# An antibody Fv against a Phytophthora RNase H-like domain protein

The target, a Phytophthora reverse transcriptase/retrotransposon-derived protein containing an RNase H-like domain: MEYLGHDLTPEGIQPTDRTVTAVKEFPTPTDEAAVRRFVALAGYYRKFMPGFGTKLAPLTKMLRKSAEWEWGAAQEEAFLWAKTRLSMKPVLIYPDYNLPFKLTTDASKVGLGAVLSQDQGRGDQPVASVV

The starting Fv: VH: EVKLEESGGGLVQPGGSMKLSCAASGFIFDFADMDWVRQSPEKGLEWVAEIEFELLDYATNYAESVKGRFTISRDDSRSVVYLQMNNLKPEDTGIYYCTGFLYEYWGQGTTLTVSS VL: DIVLTQSPASLAVSLGQRATISCRASESVTKSRFQKLNWFQQKAGQPPKFLIYAASTLQSGVPARFSGSGSGTDFSLIIHPVEEDDTAVYFCQQYYSDPDTFGGGTKLEIK

In silico complex, binder last:
């Protein structure tokens, strides 16, 4: 069953294949702008990715003003971890219609339409996405 | 559609204070660096301040001309960035733009005039 | 601070012809293989619009008639063919070292 671009399952709500495809098909970054786009995209799904901050540190460090470009084994491992982890069966949280929703869109960079999120006490978490 | 909407500009006397706000929508705000850039006829475009996102520890940086007087901050739950400006000088007069994701997104600007 | 000097300060170009705008940095803005220089367009009464990243990479949605080139201290923005909608001020901007700085702008008019 699909609900606002996500599947309803006994374990909760999952992103649809189309919503996840942009992360899975994201090409290996060749510059800082591509890393920034990937980190933002993956970061939206961080609630499905335990240890996100630690695991993506090799990429997020490159977004610091003083950072030098570096793409080696650590960066490749972090990149593949994020893509692989999002392919596992993560769950979206079920929406609480009594709490506010936050809508975001990325119209230009990674091919995602919009993502709907909600803070139910543990920070913003995705409740739906729209392509 | 990305939207950045500044507010809070106006006329203020030298030595006064003003707080600008910038409401953001249409992009993943929680993972975007945010900046203020100002524009005046005398100095052109001038970077003012930046604030990085949470995983970069909300690190801030300021132009030398505003250090100690201006404070940038953000509220990720409301998708808003702020600029608190104290001890304002005539040289601070200009249009203040909120910009995000390393200058990819720009608001329409809000005008600050510092004059007696 | 790195000073960016643009030339000319203004130019007028006939519709369909080529406009060339130069930006010279007071010191090199090249790190490794990356040119840390961007280009922006600003139309009257509007905020700047991002055109070109890293000297030569067009931002999404920017027409192919815009192009950028250069390295080290010398950079160019080329518009060919120019269209009436290109009337604007164009700025270069460096992000090689803190603080980020902008050029003084080049005003382009279409005759």
């Amino acid at each position: 069953m699909e609900y606002l671009g996500h599947d309803l399952t006994p374990e909760g709500i999952q992103p649809t294949d189309r919503t996840v495809t942009a992360v899975k098909e994201f090409p290996t970054p060749t510059d800082e702008a591509a890393v920034r786009r990937f980190v933002a995209l993956a970061g939206y799904y961080r609630k499905f990715m335990p240890g996100f901050g630690t695991k993506l540190a090799p990429l997020t460090k490159m977004l610091r003003k003083s950072a030098e470009w570096e793409w080696g084994a650590a960066q490749e491992e972090a990149f593949l971890w994020a893509k692989t982890r999002l392919s596992m069966k993560p769950v979206l949280i079920y929406p609480d219609y009594n709490l506010p929703f936050k809508l975001t869109t990325d119209a230009s960079k990674v091919g995602l339409g919009a993502v709907l999120s909600q803070d139910q006490g543990r920070g913003d978490q995705p409740v739906a996405s729209v392509v | 559609e990305v939207k950045l909407e500044e507010s809070g500009g106006g006329l203020v006397q030298p030595g006064g204070s003003m707080k600008l706000s910038c409401a953001a929508s249409g992009f993943i705000f929680d993972f975007a660096d945010m900046d203020w850039v100002r524009q005046s006829p005398e100095k052109g475009l001038e970077w003012v301040a930046e604030i990085e996102f949470e995983l970069l520890d909300y690190a801030t940086n300021y132009a030398e001309s505003v250090k100690g007087r201006f404070t940038i901050s953000r509220d990720d739950s409301r998708s808003v960035v702020y600029l608190q400006m104290n001890n304002l000088k005539p040289e601070d007069t200009g249009i203040y733009y909120c910009t995000g994701f390393l200058y990819e997104y720009w608001g329409q600007g809000t005008t600050l005039t510092v004059s007696s | 601070d790195i000073v960016l000097t643009q030339s000319p300060a203004s130019l007028a170009v006939s519709l369909g012809q080529r406009a060339t705008i130069s930006c010279r940095a007071s010191e090199s803005v090249t790190k490794s293989r990356f040119q840390k220089l961007n280009w922006f367009q600003q139309k009257a009464g509007q905020p700047p619009k991002f055109l070109i990243y890293a000297a030569s990479t067009l931002q999404s949605g920017v027409p192919a008639r815009f192009s950028g080139s250069g390295s080290g201290t010398d950079f160019s923005l080329i518009i060919h063919p120019v269209e009436e909608d290109d009337t604007a001020v164009y700025f270069c901007q460096q992000y090689y070292s803190d603080p980020d700085t902008f050029g003084g702008g080049t005003k382009l008019e279409i005759k």

The site comprised helical residues from Glu32 to Leu63, together with loop residues including Thr30, Asp31 and the stretch from Arg64 to Trp69. Antibody residues are marked HC (heavy chain) or LC (light chain) and numbered sequentially along each chain; unmarked residues belong to the target. Each step mutated the baseline, the best design so far. All structures and binding effects were a prediction model's estimates, plausible but never measured.

## CDR-H1 and its neighbouring loops

The first step, HC p.Phe27Arg, replaced a CDR-H1 residue that had no steady contact with the target. Predicted affinity was much lower, and the starting design remained the baseline. The variant could not be docked with confidence. No lost contact explained this, although the phenylalanine may have supported the loop's shape.

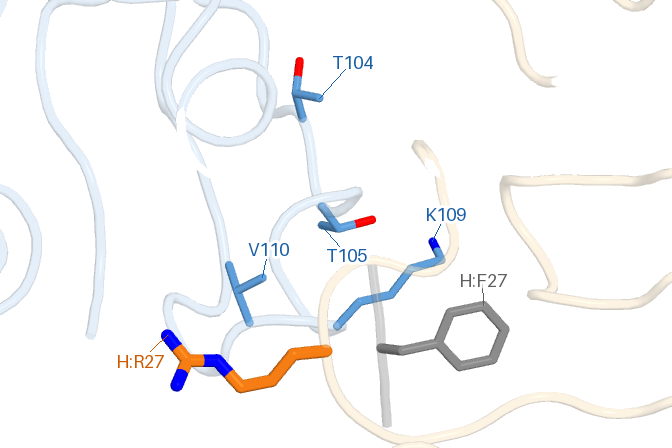
HC p.Phe27Arg near target Thr104, Thr105, Lys109 and Val110, with the old side chain gray, the new one orange and target residues blue. In every panel, a dashed line is a polar contact in that particular model; a bond that most other predictions lack is treated as absent in the text.

The next step paired HC p.Leu55Ile in CDR-H2 with LC p.Lys31Ser in CDR-L1. The leucine had packed against Phe52 and Gly53, and the lysine had formed a salt bridge with Glu68. The variant was predicted to bind far more weakly and was discarded. Its position on the target was uncertain, and either the altered branching or the missing charge could have been responsible.

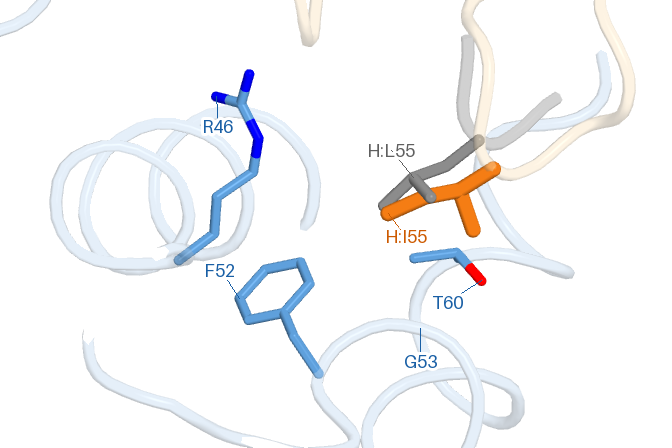
HC p.Leu55Ile beside target Arg46, Phe52, Gly53 and Thr60.

HC p.Ile28Asn changed a CDR-H1 residue that rested on Ala40 and Tyr44. It was predicted to be beneficial and entered the baseline. The asparagine still packed against Tyr44, and it added hydrogen bonds to the backbone of Ala40 and, through a backbone contact, to Tyr44. A compact amide probably suited this helix because it could reach polar groups that an aliphatic side chain merely covered.

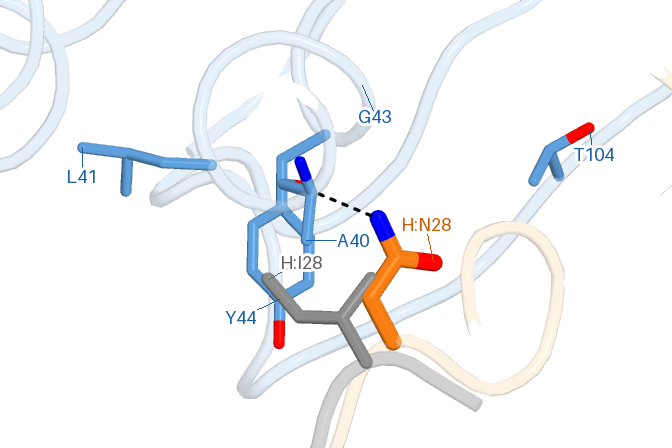
HC p.Ile28Asn among target Ala40, Leu41, Gly43, Tyr44 and Thr104.

HC p.Phe29Trp, at a CDR-H1 position without stable target contact, was then combined with HC p.Leu55Gln, at the leucine lying on Phe52 and Gly53. Predicted affinity fell sharply, so neither was kept. No reliable binding geometry emerged. The larger ring might have crowded its loop, or glutamine might have been too polar for the Phe52 surface.

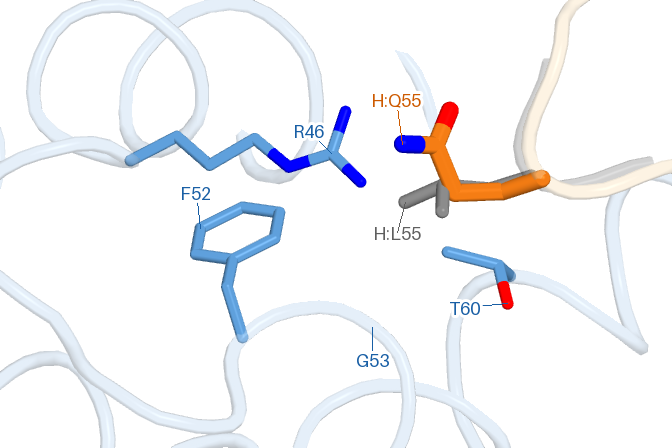
HC p.Leu55Gln, laid onto the earlier design's pose, with target Arg46, Phe52, Gly53 and Thr60.

## The Arg36 helix and the Leu63–Arg64 edge

In CDR-H3, HC Phe101 lay across Arg36, Arg37 and Ala40, while in CDR-L1, LC Arg33 hydrogen-bonded to the backbone of Thr30. Together, HC p.Phe101Asn and LC p.Arg33Ile were predicted to be strongly deleterious, and the baseline stood. The model found no convincing complex. Aromatic rings pack well against arginine side chains, so the loss of the ring was a plausible cause, but isoleucine also lacked the arginine's hydrogen-bonding group.

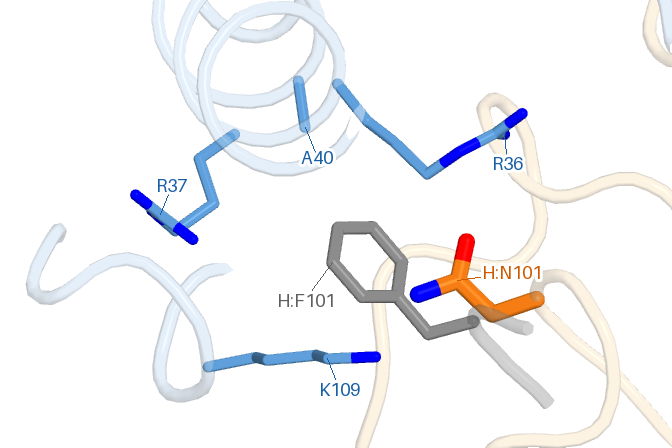
HC p.Phe101Asn with target Arg36, Arg37, Ala40 and Lys109.

The following step combined HC p.Phe101Trp, at the same helix contact, with HC p.Phe53Glu, at a CDR-H2 residue packed against Leu63. Much weaker binding was predicted, and both were dropped. Again the placement was unresolved. Tryptophan may have been too bulky, but a carboxylate against a leucine could have accounted for the result alone.

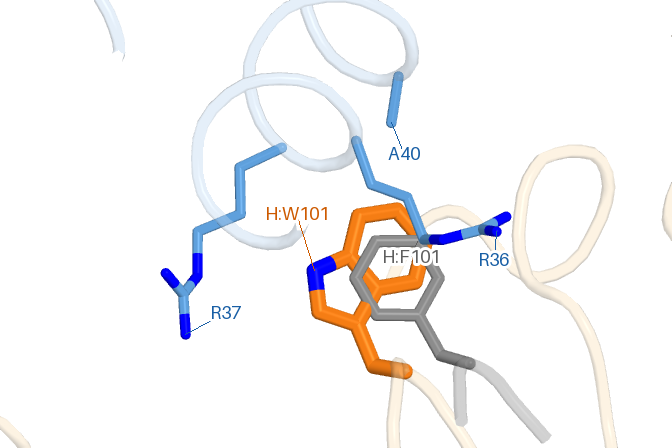
HC p.Phe101Trp with target Arg36, Arg37 and Ala40.

HC p.Asp57Val altered a CDR-H2 residue that formed a salt bridge with Arg64 in the baseline. Predicted affinity was far lower, and the aspartate stayed. Valine made no lasting contact with the target. It could not pair with the arginine, and its branched side chain may also have strained the loop.

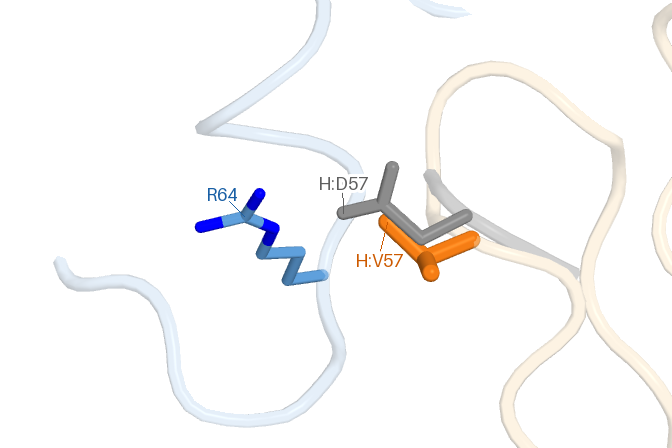
HC p.Asp57Val beside target Arg64.

## The Tyr44 patch and the Lys65 loop

HC p.Asn28Arg revisited the residue that hydrogen-bonded to Ala40 and Tyr44. This variant was predicted to bind much more weakly and was set aside. It yielded no trustworthy docked structure. Arginine can also donate hydrogen bonds, so its length or charge was the likelier obstacle this close to the helix.

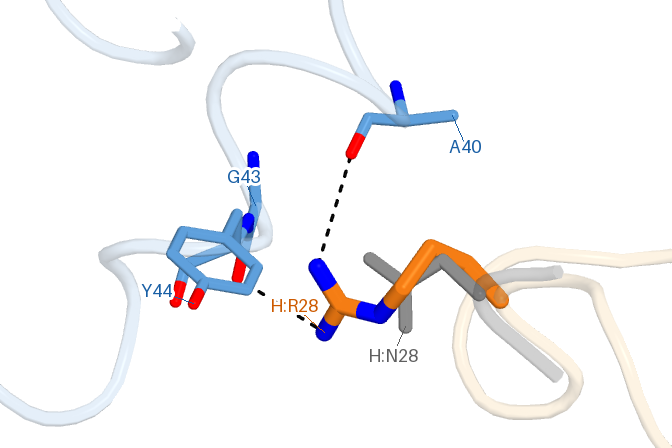
HC p.Asn28Arg with target Ala40, Gly43 and Tyr44.

HC p.Phe27Leu was tested with LC p.Asp98Ser in CDR-L3. In this baseline the phenylalanine grazed Tyr44 and Lys109, and the aspartate formed a salt bridge with Lys65. The pair was predicted to be highly deleterious and was not retained. Neither new residue engaged the target consistently. Serine left Lys65 without a partner at this position, although the first step suggested that losing HC Phe27 could be costly in itself.

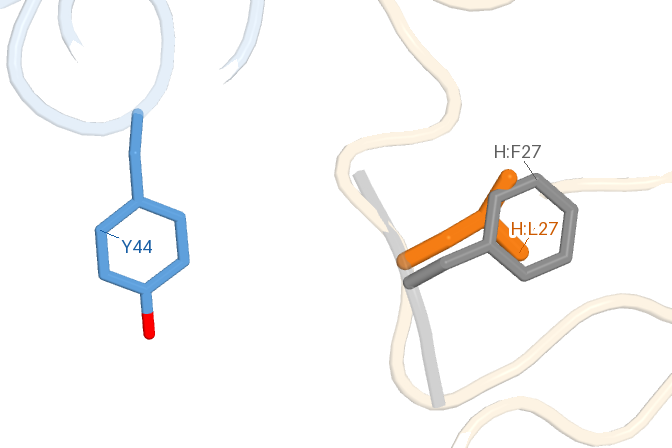
HC p.Phe27Leu near target Tyr44.

LC p.Tyr95Leu changed a CDR-L3 residue with no persistent target contact. Predicted affinity was higher, and the variant became the baseline. The leucine only brushed Lys65, while LC Lys31 gained a hydrogen bond to the backbone of Ala67. The benefit may therefore have been indirect, with a smaller side chain letting the light chain settle against this target loop.

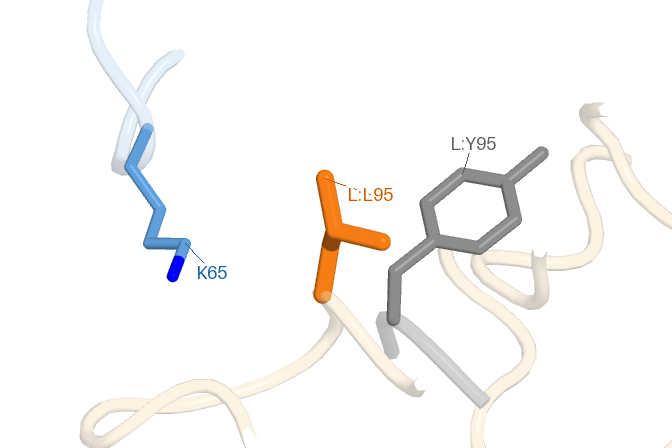
LC p.Tyr95Leu near target Lys65.

The next step neutralised two acids: HC p.Asp33Asn, at the CDR-H1 salt bridge to Arg36, and LC p.Asp98Tyr, at the salt bridge to Lys65. The variant was predicted to bind more tightly, and both mutations were carried forward.

HC Asn33 now hydrogen-bonded to the backbone of Leu63, and LC Tyr98 packed against Lys65. That lysine gained salt bridges with HC Asp35 and HC Glu50, also packing against the latter. Meanwhile, LC Lys31 lost its hydrogen bonds to the Lys65 and Ala67 backbones, and LC Lys36 lost a salt bridge with Glu32. Lys65 appeared better enclosed, with a ring along its side and acids at its tip, though neither mutation could be credited separately. A charge at LC position 98 was evidently dispensable in this setting.

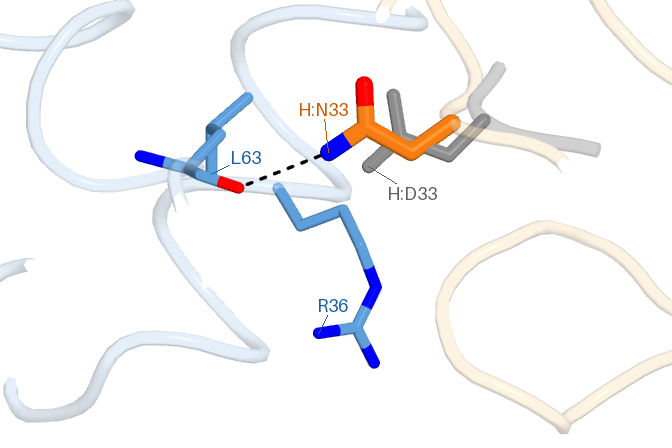
HC p.Asp33Asn with target Arg36 and Leu63.

## The surface around Arg46 and Phe52

HC p.Phe31Thr shrank a CDR-H1 residue that covered Ala40, Gly43, Arg46 and Phe52. The mutation was predicted to be neutral, and the baseline was unchanged. Threonine packed against Val39 instead. HC Leu56 and HC Asp57 lost their polar contacts with Arg64, and LC Arg33 lost its bond to Thr30. The contacts did not explain this tolerance, which cautioned against attributing the earlier HC p.Asp57Val result to a salt bridge alone.

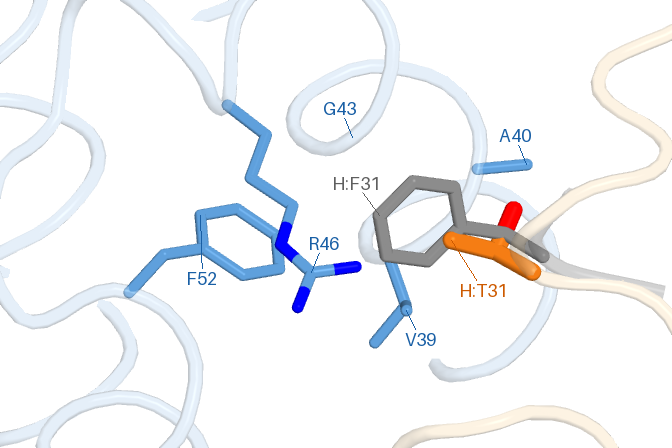
HC p.Phe31Thr among target Val39, Ala40, Gly43, Arg46 and Phe52.

HC p.Leu55Asn and HC p.Leu56Glu made adjacent CDR-H2 residues polar. The first leucine had packed against Arg46, Phe52 and Gly53; the second had touched Leu63 and Arg64, with a backbone hydrogen bond to the latter. Predicted affinity was much lower, and the leucines were kept.

The asparagine only skimmed Gly53 and Thr60, while the glutamate packed and formed a salt bridge with Arg64 but left Leu63. New salt bridges joined HC Asp30 to Arg46 and LC Lys36 to Glu32. However, HC Glu52 lost its bridge to Arg64, HC Asn33 its bond to Leu63, and HC Asn28 its bond to Tyr44. The added charge pairs apparently could not replace the nonpolar packing and hydrogen bonds.

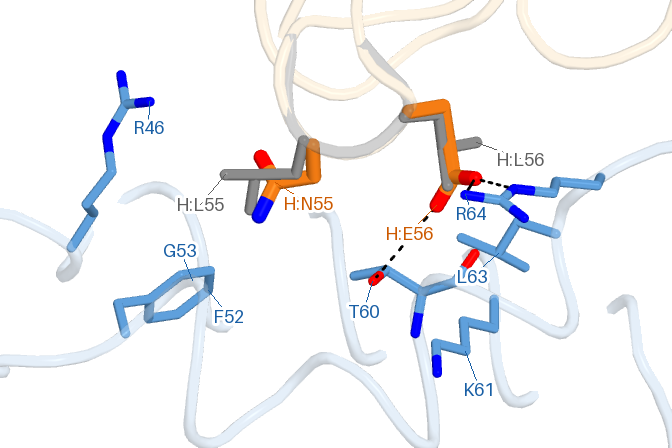
HC p.Leu55Asn and HC p.Leu56Glu with target Arg46, Phe52, Gly53, Thr60, Leu63 and Arg64.

HC p.Asn28Asp exchanged the amide at the Ala40 and Tyr44 contact for a carboxylate of similar size. It was predicted to bind more weakly and was not adopted. Aspartate packed against Ala40 but made neither hydrogen bond. Packing also lapsed between HC Phe31 and Ala40, HC Leu55 and Arg46, and HC Phe101 and Arg37. A carboxylate cannot donate to a backbone carbonyl, which probably loosened the fit.

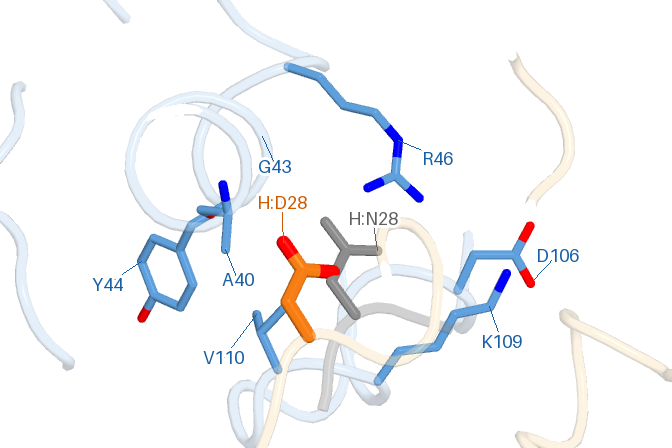
HC p.Asn28Asp with target Ala40, Gly43, Tyr44, Arg46 and Asp106.

## The interface as a whole

The best design carried HC p.Ile28Asn, HC p.Asp33Asn, LC p.Tyr95Leu and LC p.Asp98Tyr. It was predicted to bind far more tightly than the starting Fv, with a confidently modelled interface.

Its sequence: VH: EVKLEESGGGLVQPGGSMKLSCAASGFNFDFANMDWVRQSPEKGLEWVAEIEFELLDYATNYAESVKGRFTISRDDSRSVVYLQMNNLKPEDTGIYYCTGFLYEYWGQGTTLTVSS VL: DIVLTQSPASLAVSLGQRATISCRASESVTKSRFQKLNWFQQKAGQPPKFLIYAASTLQSGVPARFSGSGSGTDFSLIIHPVEEDDTAVYFCQQLYSYPDTFGGGTKLEIK

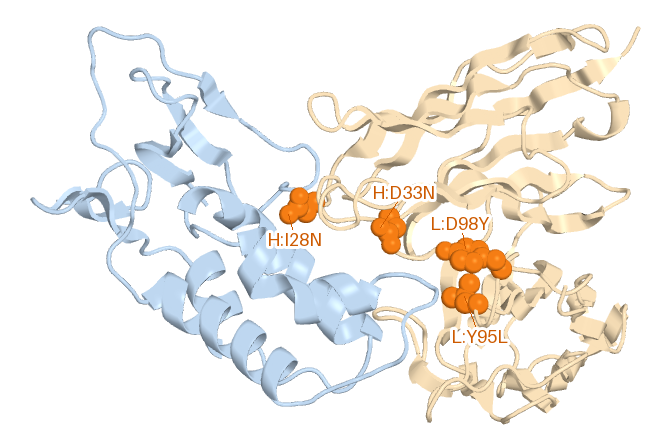
The final complex, with the target pale blue, the Fv pale orange and side chains that differ from the start as orange spheres.

The predictions favoured a compact, neutral hydrogen-bond donor at HC position 28, against Ala40 and Tyr44. Around Lys65 they favoured leucine at LC position 95 and the pairing of LC Tyr98 with HC Asn33, which left the lysine bridged to HC Asp35, HC Glu50 and LC Asp100. Acids also met the target's arginines: HC Glu52 and HC Asp57 at Arg64, HC Glu54 at Arg46, and HC Glu104 at Arg36 and Arg37. Of these, only HC Asp57 was tested, and it was preferred to valine.

Nonpolar packing came from HC Phe53, HC Leu55 and HC Leu56 along the Phe52 to Leu63 surface, and from HC Phe101 on the Arg36 helix. Every variant altering these had much lower predicted affinity, although each carried a second mutation. HC position 31, by contrast, accepted threonine. The predictions argued against a charge at HC position 28, against replacing HC Phe27 despite its scant contact, and against trading the CDR-H2 leucines for polar residues, even when new salt bridges formed.